The target is a DsrE family protein from Lactobacillaceae, possibly a single domain of it. Its site spans strands, loops and helices, mixing charged side chains with nonpolar patches. The binder is an antibody Fv. All structures and binding effects described here are computed; none has been measured.

Target sequence: METKILLHVDQLDRIGEMTSNLTNLLNYRANHPDDHLAVIVVLNGDAIMATLTPSFREQVATFLQAPDVAFHACHNSLNSHGINPNQLQSGVEVVEAGVVDLAIQQDRGFRYIKP

Starting antibody: VH: QVQLQESGPGLVAPSQSLSITCTVSGFSLTRYGVNWVRQPPGKGLEWLGMIWFDGDTSYNSALKSRLSISKDNSKSQVFLKMNSLHTDDTARYYCARRQNNAMDYWGQGTTVTVSS VL: DIVLTQSPASLSASVGETVTITCRASGNVGFLLAWYQQKQGKSPQLLVYYASYLADGVPSRFSGSGSGTQYSLKINSLQPDDFGSYYCQHGQDTPTFGGGTKLEIK

Structure prediction before any mutation:
Amino acid sequence: METKILLHVDQLDRIGEMTSNLTNLLNYRANHPDDHLAVIVVLNGDAIMATLTPSFREQVATFLQAPDVAFHACHNSLNSHGINPNQLQSGVEVVEAGVVDLAIQQDRGFRYIKP
Amino acid sequence: QVQLQESGPGLVAPSQSLSITCTVSGFSLTRYGVNWVRQPPGKGLEWLGMIWFDGDTSYNSALKSRLSISKDNSKSQVFLKMNSLHTDDTARYYCARRQNNAMDYWGQGTTVTVSS
Amino acid sequence: DIVLTQSPASLSASVGETVTITCRASGNVGFLLAWYQQKQGKSPQLLVYYASYLADGVPSRFSGSGSGTQYSLKINSLQPDDFGSYYCQHGQDTPTFGGGTKLEIK
Repeated sequence: METKILLHVDQLDRIGEMTSNLTNLLNYRANHPDDHLAVIVVLNGDAIMATLTPSFREQVATFLQAPDVAFHACHNSLNSHGINPNQLQSGVEVVEAGVVDLAIQQDRGFRYIKP
Repeated sequence: QVQLQESGPGLVAPSQSLSITCTVSGFSLTRYGVNWVRQPPGKGLEWLGMIWFDGDTSYNSALKSRLSISKDNSKSQVFLKMNSLHTDDTARYYCARRQNNAMDYWGQGTTVTVSS
Repeated sequence: DIVLTQSPASLSASVGETVTITCRASGNVGFLLAWYQQKQGKSPQLLVYYASYLADGVPSRFSGSGSGTQYSLKINSLQPDDFGSYYCQHGQDTPTFGGGTKLEIK
């Protein structure tokens, strides 16, 4: 079974649920080795402010050790919060607009989940 | 140390197929996409296609019917196949890592000559 | 499809001069514009991504700017090692390259 998941986070207070959902997805994948699971996390809105926190950076570094996991940050949201893309940790990719990226990834078969 | 290296056939006859292998190191193909780009002698750069971290592919619309890109994550290899070669397909072929909507590391390239 | 037009197609400049290369897009490309340097006989190397951010290891005498449909690469205090071709590139899903600008140092 092949599954593509798109986790959309646009509020700071939902970062904890996103990390919980991603942990559950990776545990599910570990318990079902015949299934292929790919995950993209898209951060925009006020959730973008989490990208500079040490806690988030450590969690993301851990998640990115797993295969088929990607993190996307909205450039427009970074600009709105005065965050230079060069401040983001390695492995977080910047996209021009988060909502457009959500549409593009859904066209690629990623199923939308908002934690 | 991020590295990419292309390996191809050198000389290929028209109407035949081209196969090029990109071997990567210093990063995982499950985390980064890889682009294919070619450059005919004395000409500019032409994007051919890419394979995303999740194995999905995107292609140059003008060449899509002749191209196939695949990978083997465990061998750290990306494969380019091009069918129905013309002499116009003579070029240096590069693979390059996708990062920040750009191509941050490139292989040395391999020259393919299509000639009868 | 967006077409990238670079100008000039070629130029000559002396060591120590400042040069500017332009990339004009047929439509708005946002910030998704990159610049590459290709020295004679070598692979391209990324200089600038997102219009204005320098890639790791690129000297600060290189700078990118622009928005909408007009983008520029500026090289201050030109060095002999800057000889080669320069390409702009746009696109998230289907990258396209400009036609190139050849820089000769004299």

Numbering runs sequentially along each chain, rather than by an antibody scheme. Antibody residues are marked VH or VL, and unmarked residues belong to the target. Each candidate is built from, and compared with, the best design so far: the incumbent.

## Candidate 1

What happens with VH Asp56→Arg and VL Tyr50→Ala? The pair is predicted to bind more weakly than the starting design, and no reliable pose emerges. VH Asp56, in CDR-H2, forms a salt bridge with target Arg108, so arginine probably turns attraction into repulsion. In CDR-L2, alanine removes a ring that rests on Pro85 and Val94 and a hydrogen bond to the Val94 backbone.

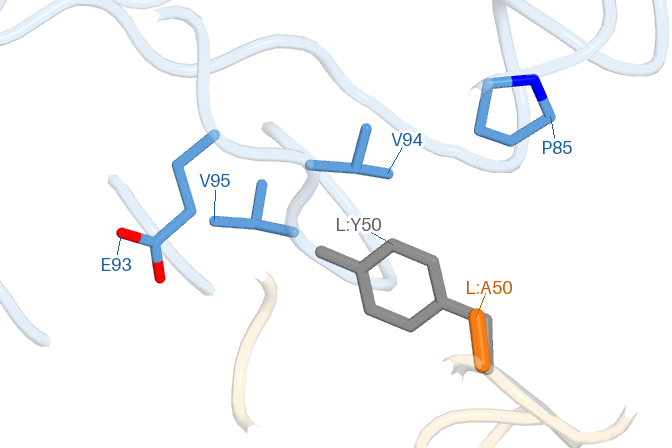
VL Tyr50→Ala, laid onto the earlier pose near target Pro85, Glu93 and Val94, with the old side chain gray, the new one orange and target residues blue. Throughout, dashed lines are the polar contacts of just the one model drawn; only those that persist from model to model count as bonds in the text.

## Candidate 2

How do VH Arg98→Tyr and VH Asn100→Met fare in CDR-H3? They bring a predicted loss, with the pose left uncertain. VH Arg98 pairs with target Glu93, and neutral tyrosine cannot replace that salt bridge. VH Asn100 only grazes Val92 and Glu93, so the lost charge is the likelier cause.

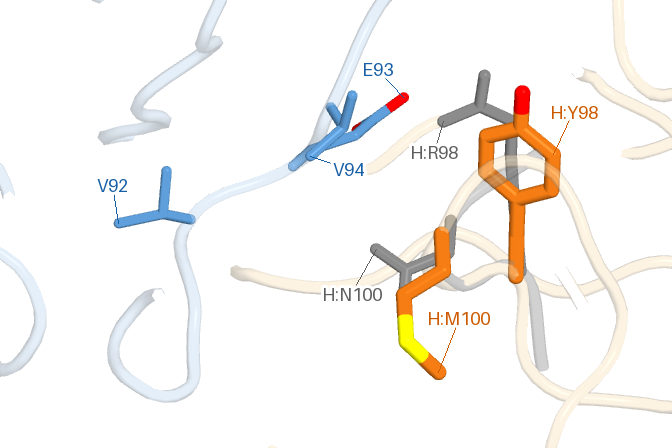
VH Arg98→Tyr and VH Asn100→Met beside target Val92, Glu93 and Val94.

## Candidate 3

What if VH Phe53→Arg accompanies VH Arg98→Tyr? This candidate scores below the incumbent and cannot be placed with confidence. Besides giving up the Glu93 salt bridge, it removes a CDR-H2 ring that lies against Ile40, Asp68 and Ala70. That partly nonpolar patch may suit a charged side chain poorly.

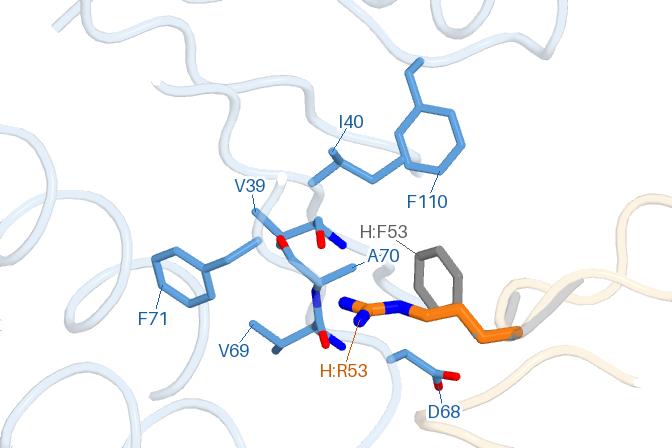
VH Phe53→Arg, laid onto the earlier pose near target Ile40, Asp68 and Ala70.

## Candidate 4

What comes of VL Tyr49→Val and VL Tyr53→Phe? Predicted binding is about unchanged, and the incumbent stays. VL position 49, in the framework, has no lasting target contact with either side chain. At VL position 53, in CDR-L2, phenylalanine keeps Asn84 and Asn86 but loses Pro85, while VL Tyr50 loses its hydrogen bond to Val94. The VL Tyr53 hydroxyl appears dispensable.

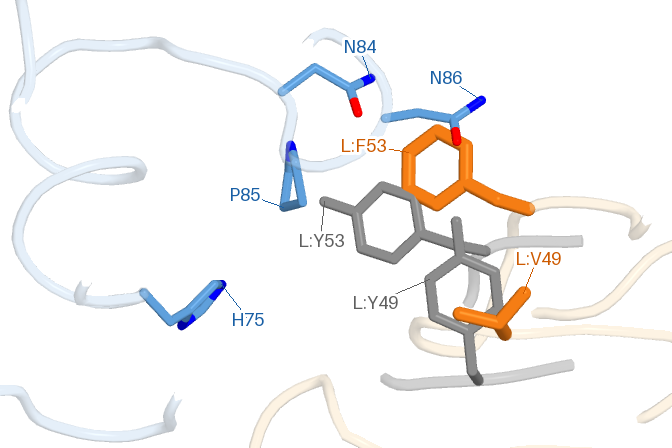
VL Tyr53→Phe and VL Tyr49→Val with target His75, Asn84, Pro85 and Asn86.

## Candidate 5

Where do VL Tyr50→Ala and VL Tyr53→His lead? The result is expected to be a weaker binder, without a dependable pose. Together these tyrosines cover Asn84 to Asn86 and Val94, and smaller side chains probably cover less. Both candidates with VL Ala50 fall behind, though each carries a second mutation.

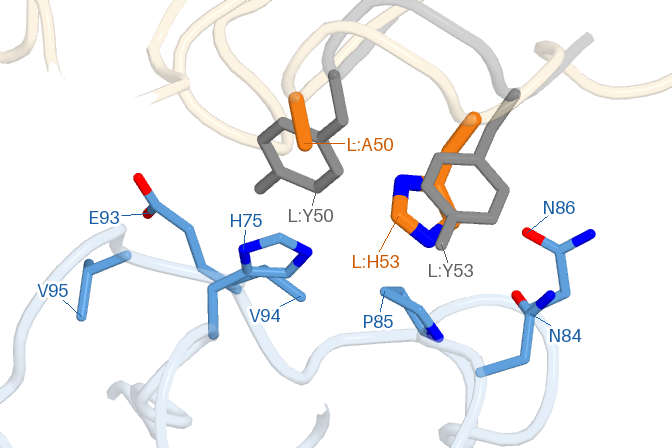
VL Tyr53→His and VL Tyr50→Ala near target Asn84, Pro85, Asn86 and Val94.

## Candidate 6

What is the effect of VL Tyr53→Met and VL Asp93→Glu? They are predicted to boost binding, and both enter the incumbent. Methionine touches only Asn86, giving up Asn84 and Pro85. In CDR-L3, aspartate hardly reaches target Ile104, whereas glutamate, one carbon longer, packs against it. The added reach may explain the gain, but the two mutations cannot be separated.

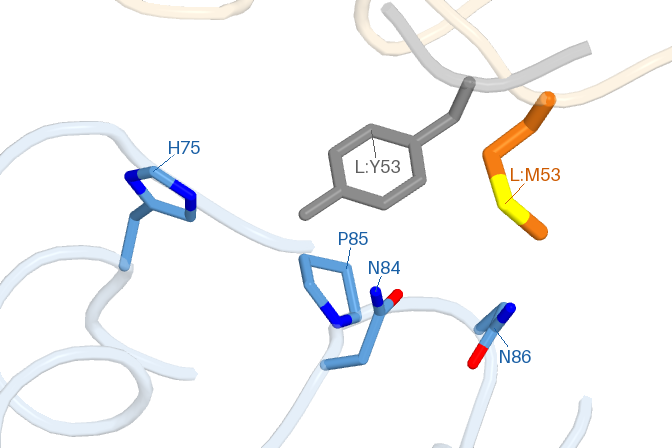
VL Tyr53→Met near target Asn84, Pro85 and Asn86.

## Candidate 7

How does binding respond to VH Arg98→Lys and VL Asn28→Gln? The candidate is predicted to bind more tightly, and both mutations are carried forward. Lysine keeps the positive charge and the salt bridge with target Glu93. VL position 28, in CDR-L1, makes no steady contact before or after, so the contacts leave the gain unexplained.

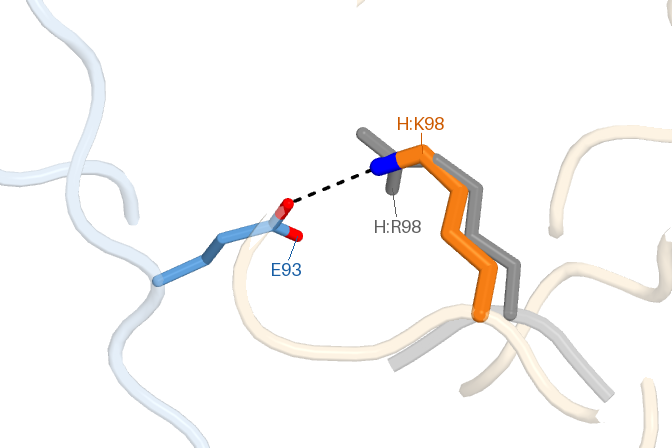
VH Arg98→Lys beside target Glu93.

## Candidate 8

What about VH Tyr32→Phe with VH Asn101→Asp? They are predicted to diminish binding. VH Asn101, in CDR-H3, hydrogen-bonds to target Glu93 through its own backbone, and also to the Val94 backbone. Aspartate loses both bonds and sets a negative charge beside Glu93, a likely repulsion, although VH Asn100 picks up a backbone bond to that residue. VH position 32, in CDR-H1, has no steady contact either way.

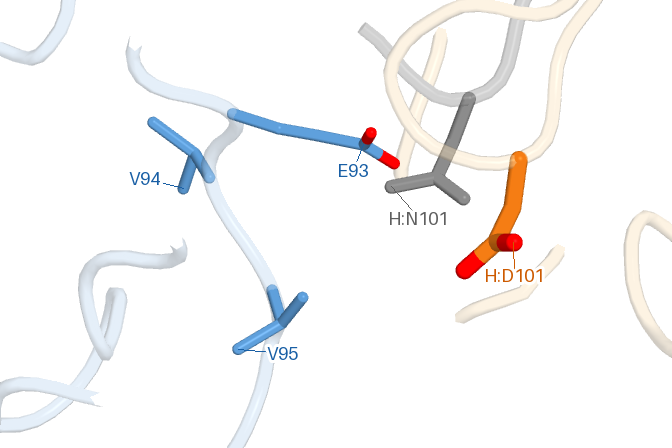
VH Asn101→Asp beside target Glu93, Val94 and Val95.

## Candidate 9

What follows from VH Phe53→Ser and VH Asp56→Leu? A large predicted loss follows, and the pose becomes unreliable. Serine is probably too small to replace the ring against Ile40 and the stretch from Asp68 to Ala70. Leucine has no charge to offer Arg108.

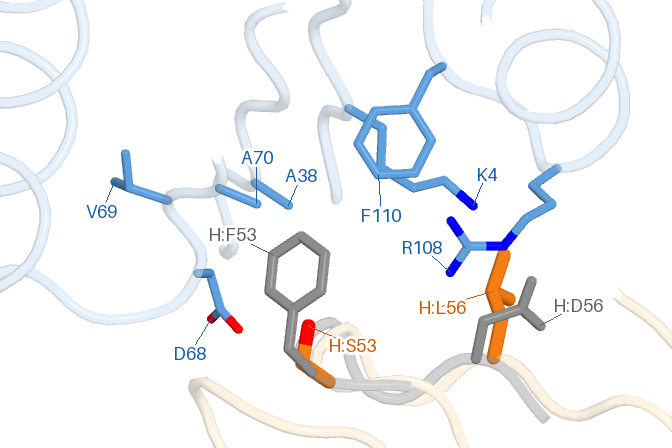
VH Phe53→Ser and VH Asp56→Leu near target Asp68, Val69, Ala70 and Arg108.

## Candidate 10

How do VH Asp56→Phe and VL Met53→Gln compare with the incumbent? They score far below it, with no trustworthy pose. A ring can stack on arginine, but here it would replace a salt bridge with Arg108. Glutamine also puts a polar amide where methionine rests on Asn86, and either mutation could contribute.

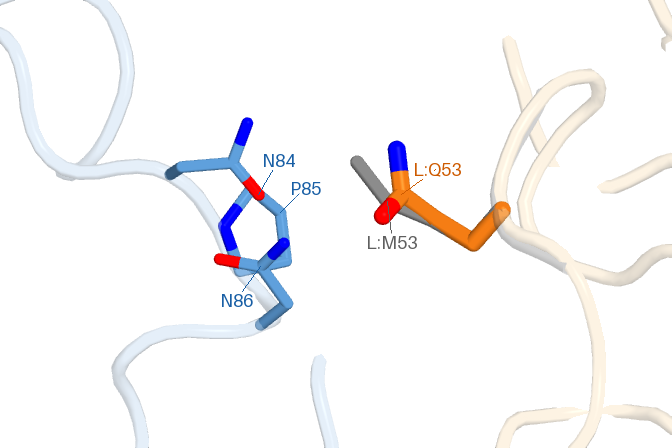
VL Met53→Gln, laid onto the earlier pose near target Asn84, Pro85 and Asn86.

## Candidate 11

What do VH Asp54→Thr and VH Asp56→Asn do to binding? The candidate is predicted to bind much more weakly, and its placement is uncertain. Both CDR-H2 aspartates form salt bridges with Arg108, and VH Asp54 also touches Phe110. The replacements can still hydrogen-bond but are neutral, which suggests that charge itself matters here.

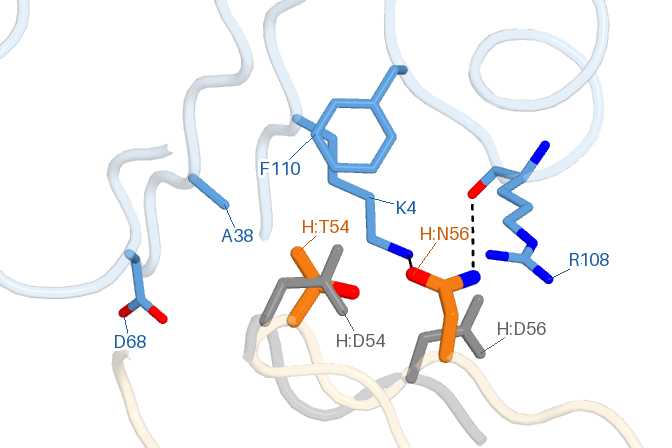
VH Asp54→Thr and VH Asp56→Asn near target Lys4, Arg108 and Phe110.

## Candidate 12

How does VH Lys98→Tyr with VL Met53→Thr turn out? It is expected to be a much weaker binder and yields no convincing pose. Tyrosine again removes the positive partner of target Glu93, while the shorter threonine may not reach Asn86. VH Tyr98 accompanies a loss with each different partner, which points toward the missing salt bridge.

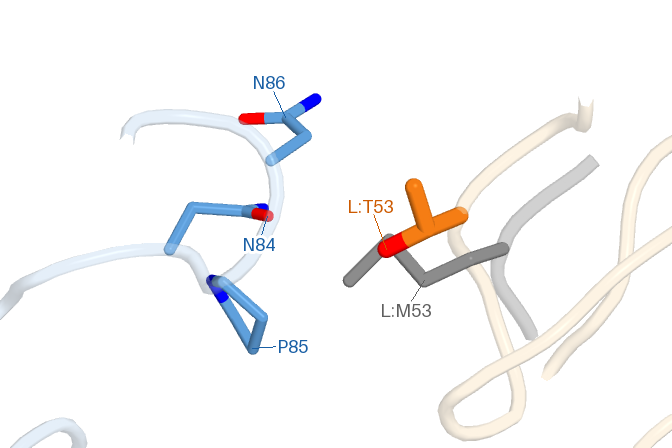
VL Met53→Thr near target Asn84, Pro85 and Asn86.

## Candidate 13

What results from VH Thr30→Asn and VL Glu93→Leu? They are predicted to diminish binding sharply. In CDR-H1, asparagine keeps threonine's contact with Pro67 and its backbone hydrogen bond with Asp68, while leucine still meets Ile104. Elsewhere, VH Arg31 loses its packing against Leu64 and VL Tyr50 against Pro85. A shifted fit may be responsible, since contacts at the mutated positions do not explain the drop.

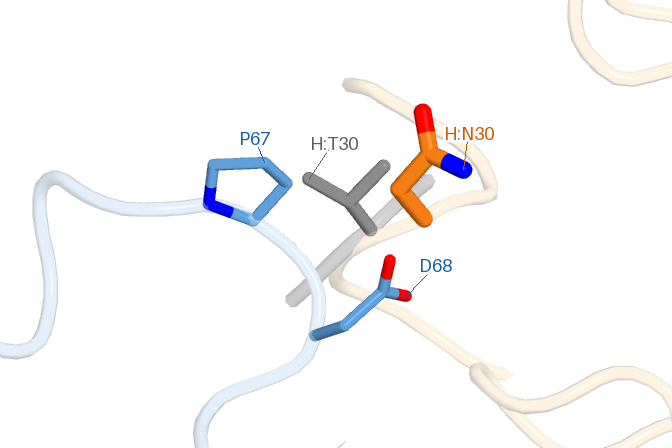
VH Thr30→Asn beside target Pro67 and Asp68.

## Candidate 14

What happens with VH Asn101→His and VL Met53→Leu? The pair gives a predicted gain and becomes the incumbent. Histidine preserves both of asparagine's hydrogen bonds, then adds packing and another hydrogen bond with target Glu93. Its ring offers a broad surface and a donor suited to a carboxylate, plausibly accounting for the gain. Leucine, which may also contribute, keeps the Asn86 contact, and VL Gln92 switches its hydrogen bond from target Asp101 to Glu96.

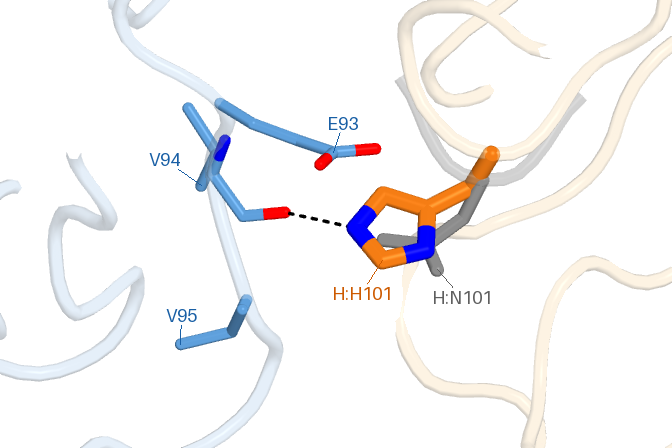
VH Asn101→His beside target Glu93, Val94 and Val95.

## Candidate 15

Where does restoring two starting residues, through VH His101→Asn and VL Leu53→Tyr, leave the design? It scores far below the incumbent. Asparagine now only brushes target Glu93, Val94 and Val95, without histidine's hydrogen bonds, and tyrosine trades Asn86 for Asn84 and Pro85. VL Gln92 returns to target Asp101, VL Leu32 meets Glu96, and VH Asp56 stops packing against Arg108. This fits a role for histidine without isolating it.

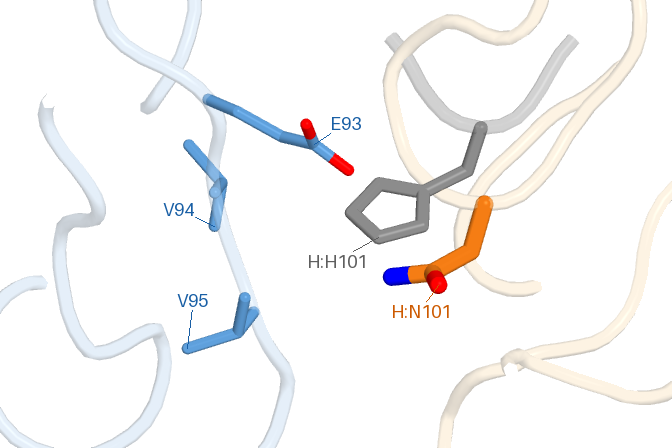
VH His101→Asn beside target Glu93, Val94 and Val95.

## Candidate 16

How do VL Glu93→Asp and VL Pro95→Tyr fare in CDR-L3? They bring a large predicted loss. The shorter aspartate no longer holds Ile104. VL position 95 has no steady target contact, but removing proline may reshape the loop. VL Gln92 loses its bond to Glu96, and new contacts of VL Phe31 with Glu96 and VL Leu53 with Pro85 apparently fail to compensate.

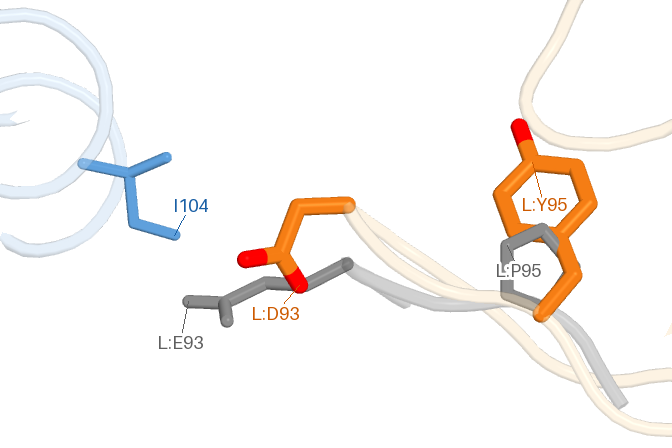
VL Glu93→Asp and VL Pro95→Tyr with target Ile104.

## Candidate 17

What is the outcome of VH Phe53→Ser with VH Asp54→Gln? The candidate is predicted to bind far more weakly, with no well-defined pose. Serine strips the ring from Ile40, Asp68 and Ala70, and glutamine neutralizes a partner of Arg108 that also touches Phe110. Losing these neighboring contacts together probably undermines the hold of CDR-H2.

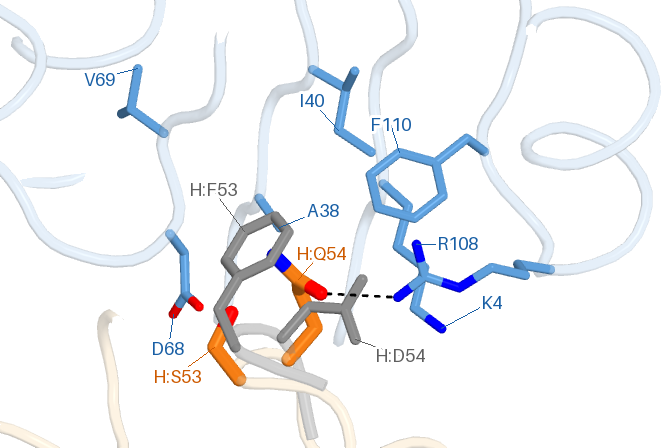
VH Asp54→Gln and VH Phe53→Ser near target Ile40, Asp68, Arg108 and Phe110.

## Candidate 18

What comes of VH Thr30→Gly and VL Gly30→Leu? A much weaker binder is expected, and the pose is in doubt. Glycine leaves no side chain to rest on Pro67 and may loosen the backbone that bonds with Asp68. VL Gly30, in CDR-L1, only skims Glu96, and leucine there could crowd the target or strain the loop.

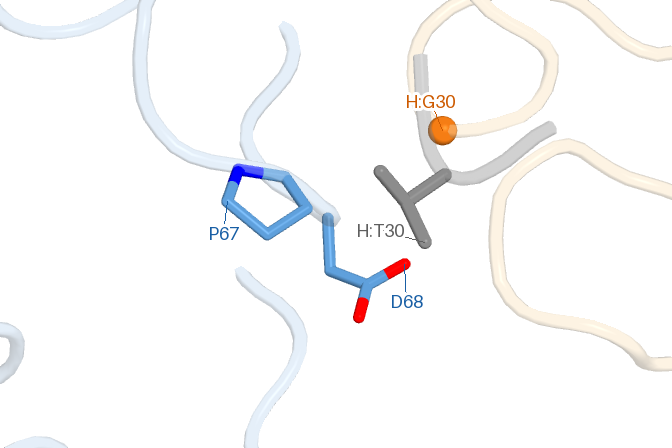
VH Thr30→Gly beside target Pro67 and Asp68.

## What the predictions favor

The best design overall is candidate 14, carrying VH Arg98→Lys, VH Asn101→His, VL Asn28→Gln, VL Tyr53→Leu and VL Asp93→Glu. It is predicted to bind far more tightly than the starting antibody, with a moderately confident interface.

Final antibody: VH: QVQLQESGPGLVAPSQSLSITCTVSGFSLTRYGVNWVRQPPGKGLEWLGMIWFDGDTSYNSALKSRLSISKDNSKSQVFLKMNSLHTDDTARYYCARKQNHAMDYWGQGTTVTVSS VL: DIVLTQSPASLSASVGETVTITCRASGQVGFLLAWYQQKQGKSPQLLVYYASLLADGVPSRFSGSGSGTQYSLKINSLQPDDFGSYYCQHGQETPTFGGGTKLEIK

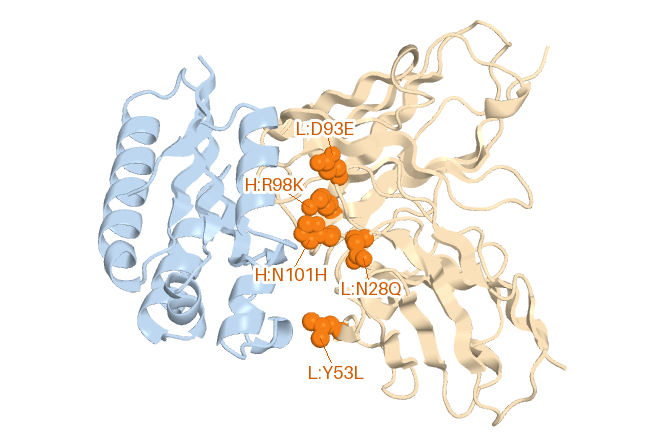
The final complex, with the target pale blue, the antibody pale orange and side chains that differ from the start as orange spheres.

Because the mutations come in pairs, each position's preference is an inference. The predictions favor complementary charge at two places: aspartates at VH 54 and 56 facing target Arg108, and a positive side chain, lysine in the best design, at VH 98 facing target Glu93. Histidine at VH 101 adds hydrogen bonds along Glu93 and Val94.

Around these, they favor keeping the rings of VH Phe53 against Ile40 and Ala70 and VL Tyr50 against Val94, along with VH Thr30 at Pro67. Glutamate at VL 93 reaches Ile104, and a nonpolar leucine or methionine at VL 53 suits Asn86, where no ring seems necessary.

They argue against neutralizing or reversing the salt-bridge partners, placing an acid at VH 101, or shrinking the rings at VH 53 and VL 50. VL Gly30 and VL Pro95 are also safer left in place, since they may shape their loops while making little or no contact with the target.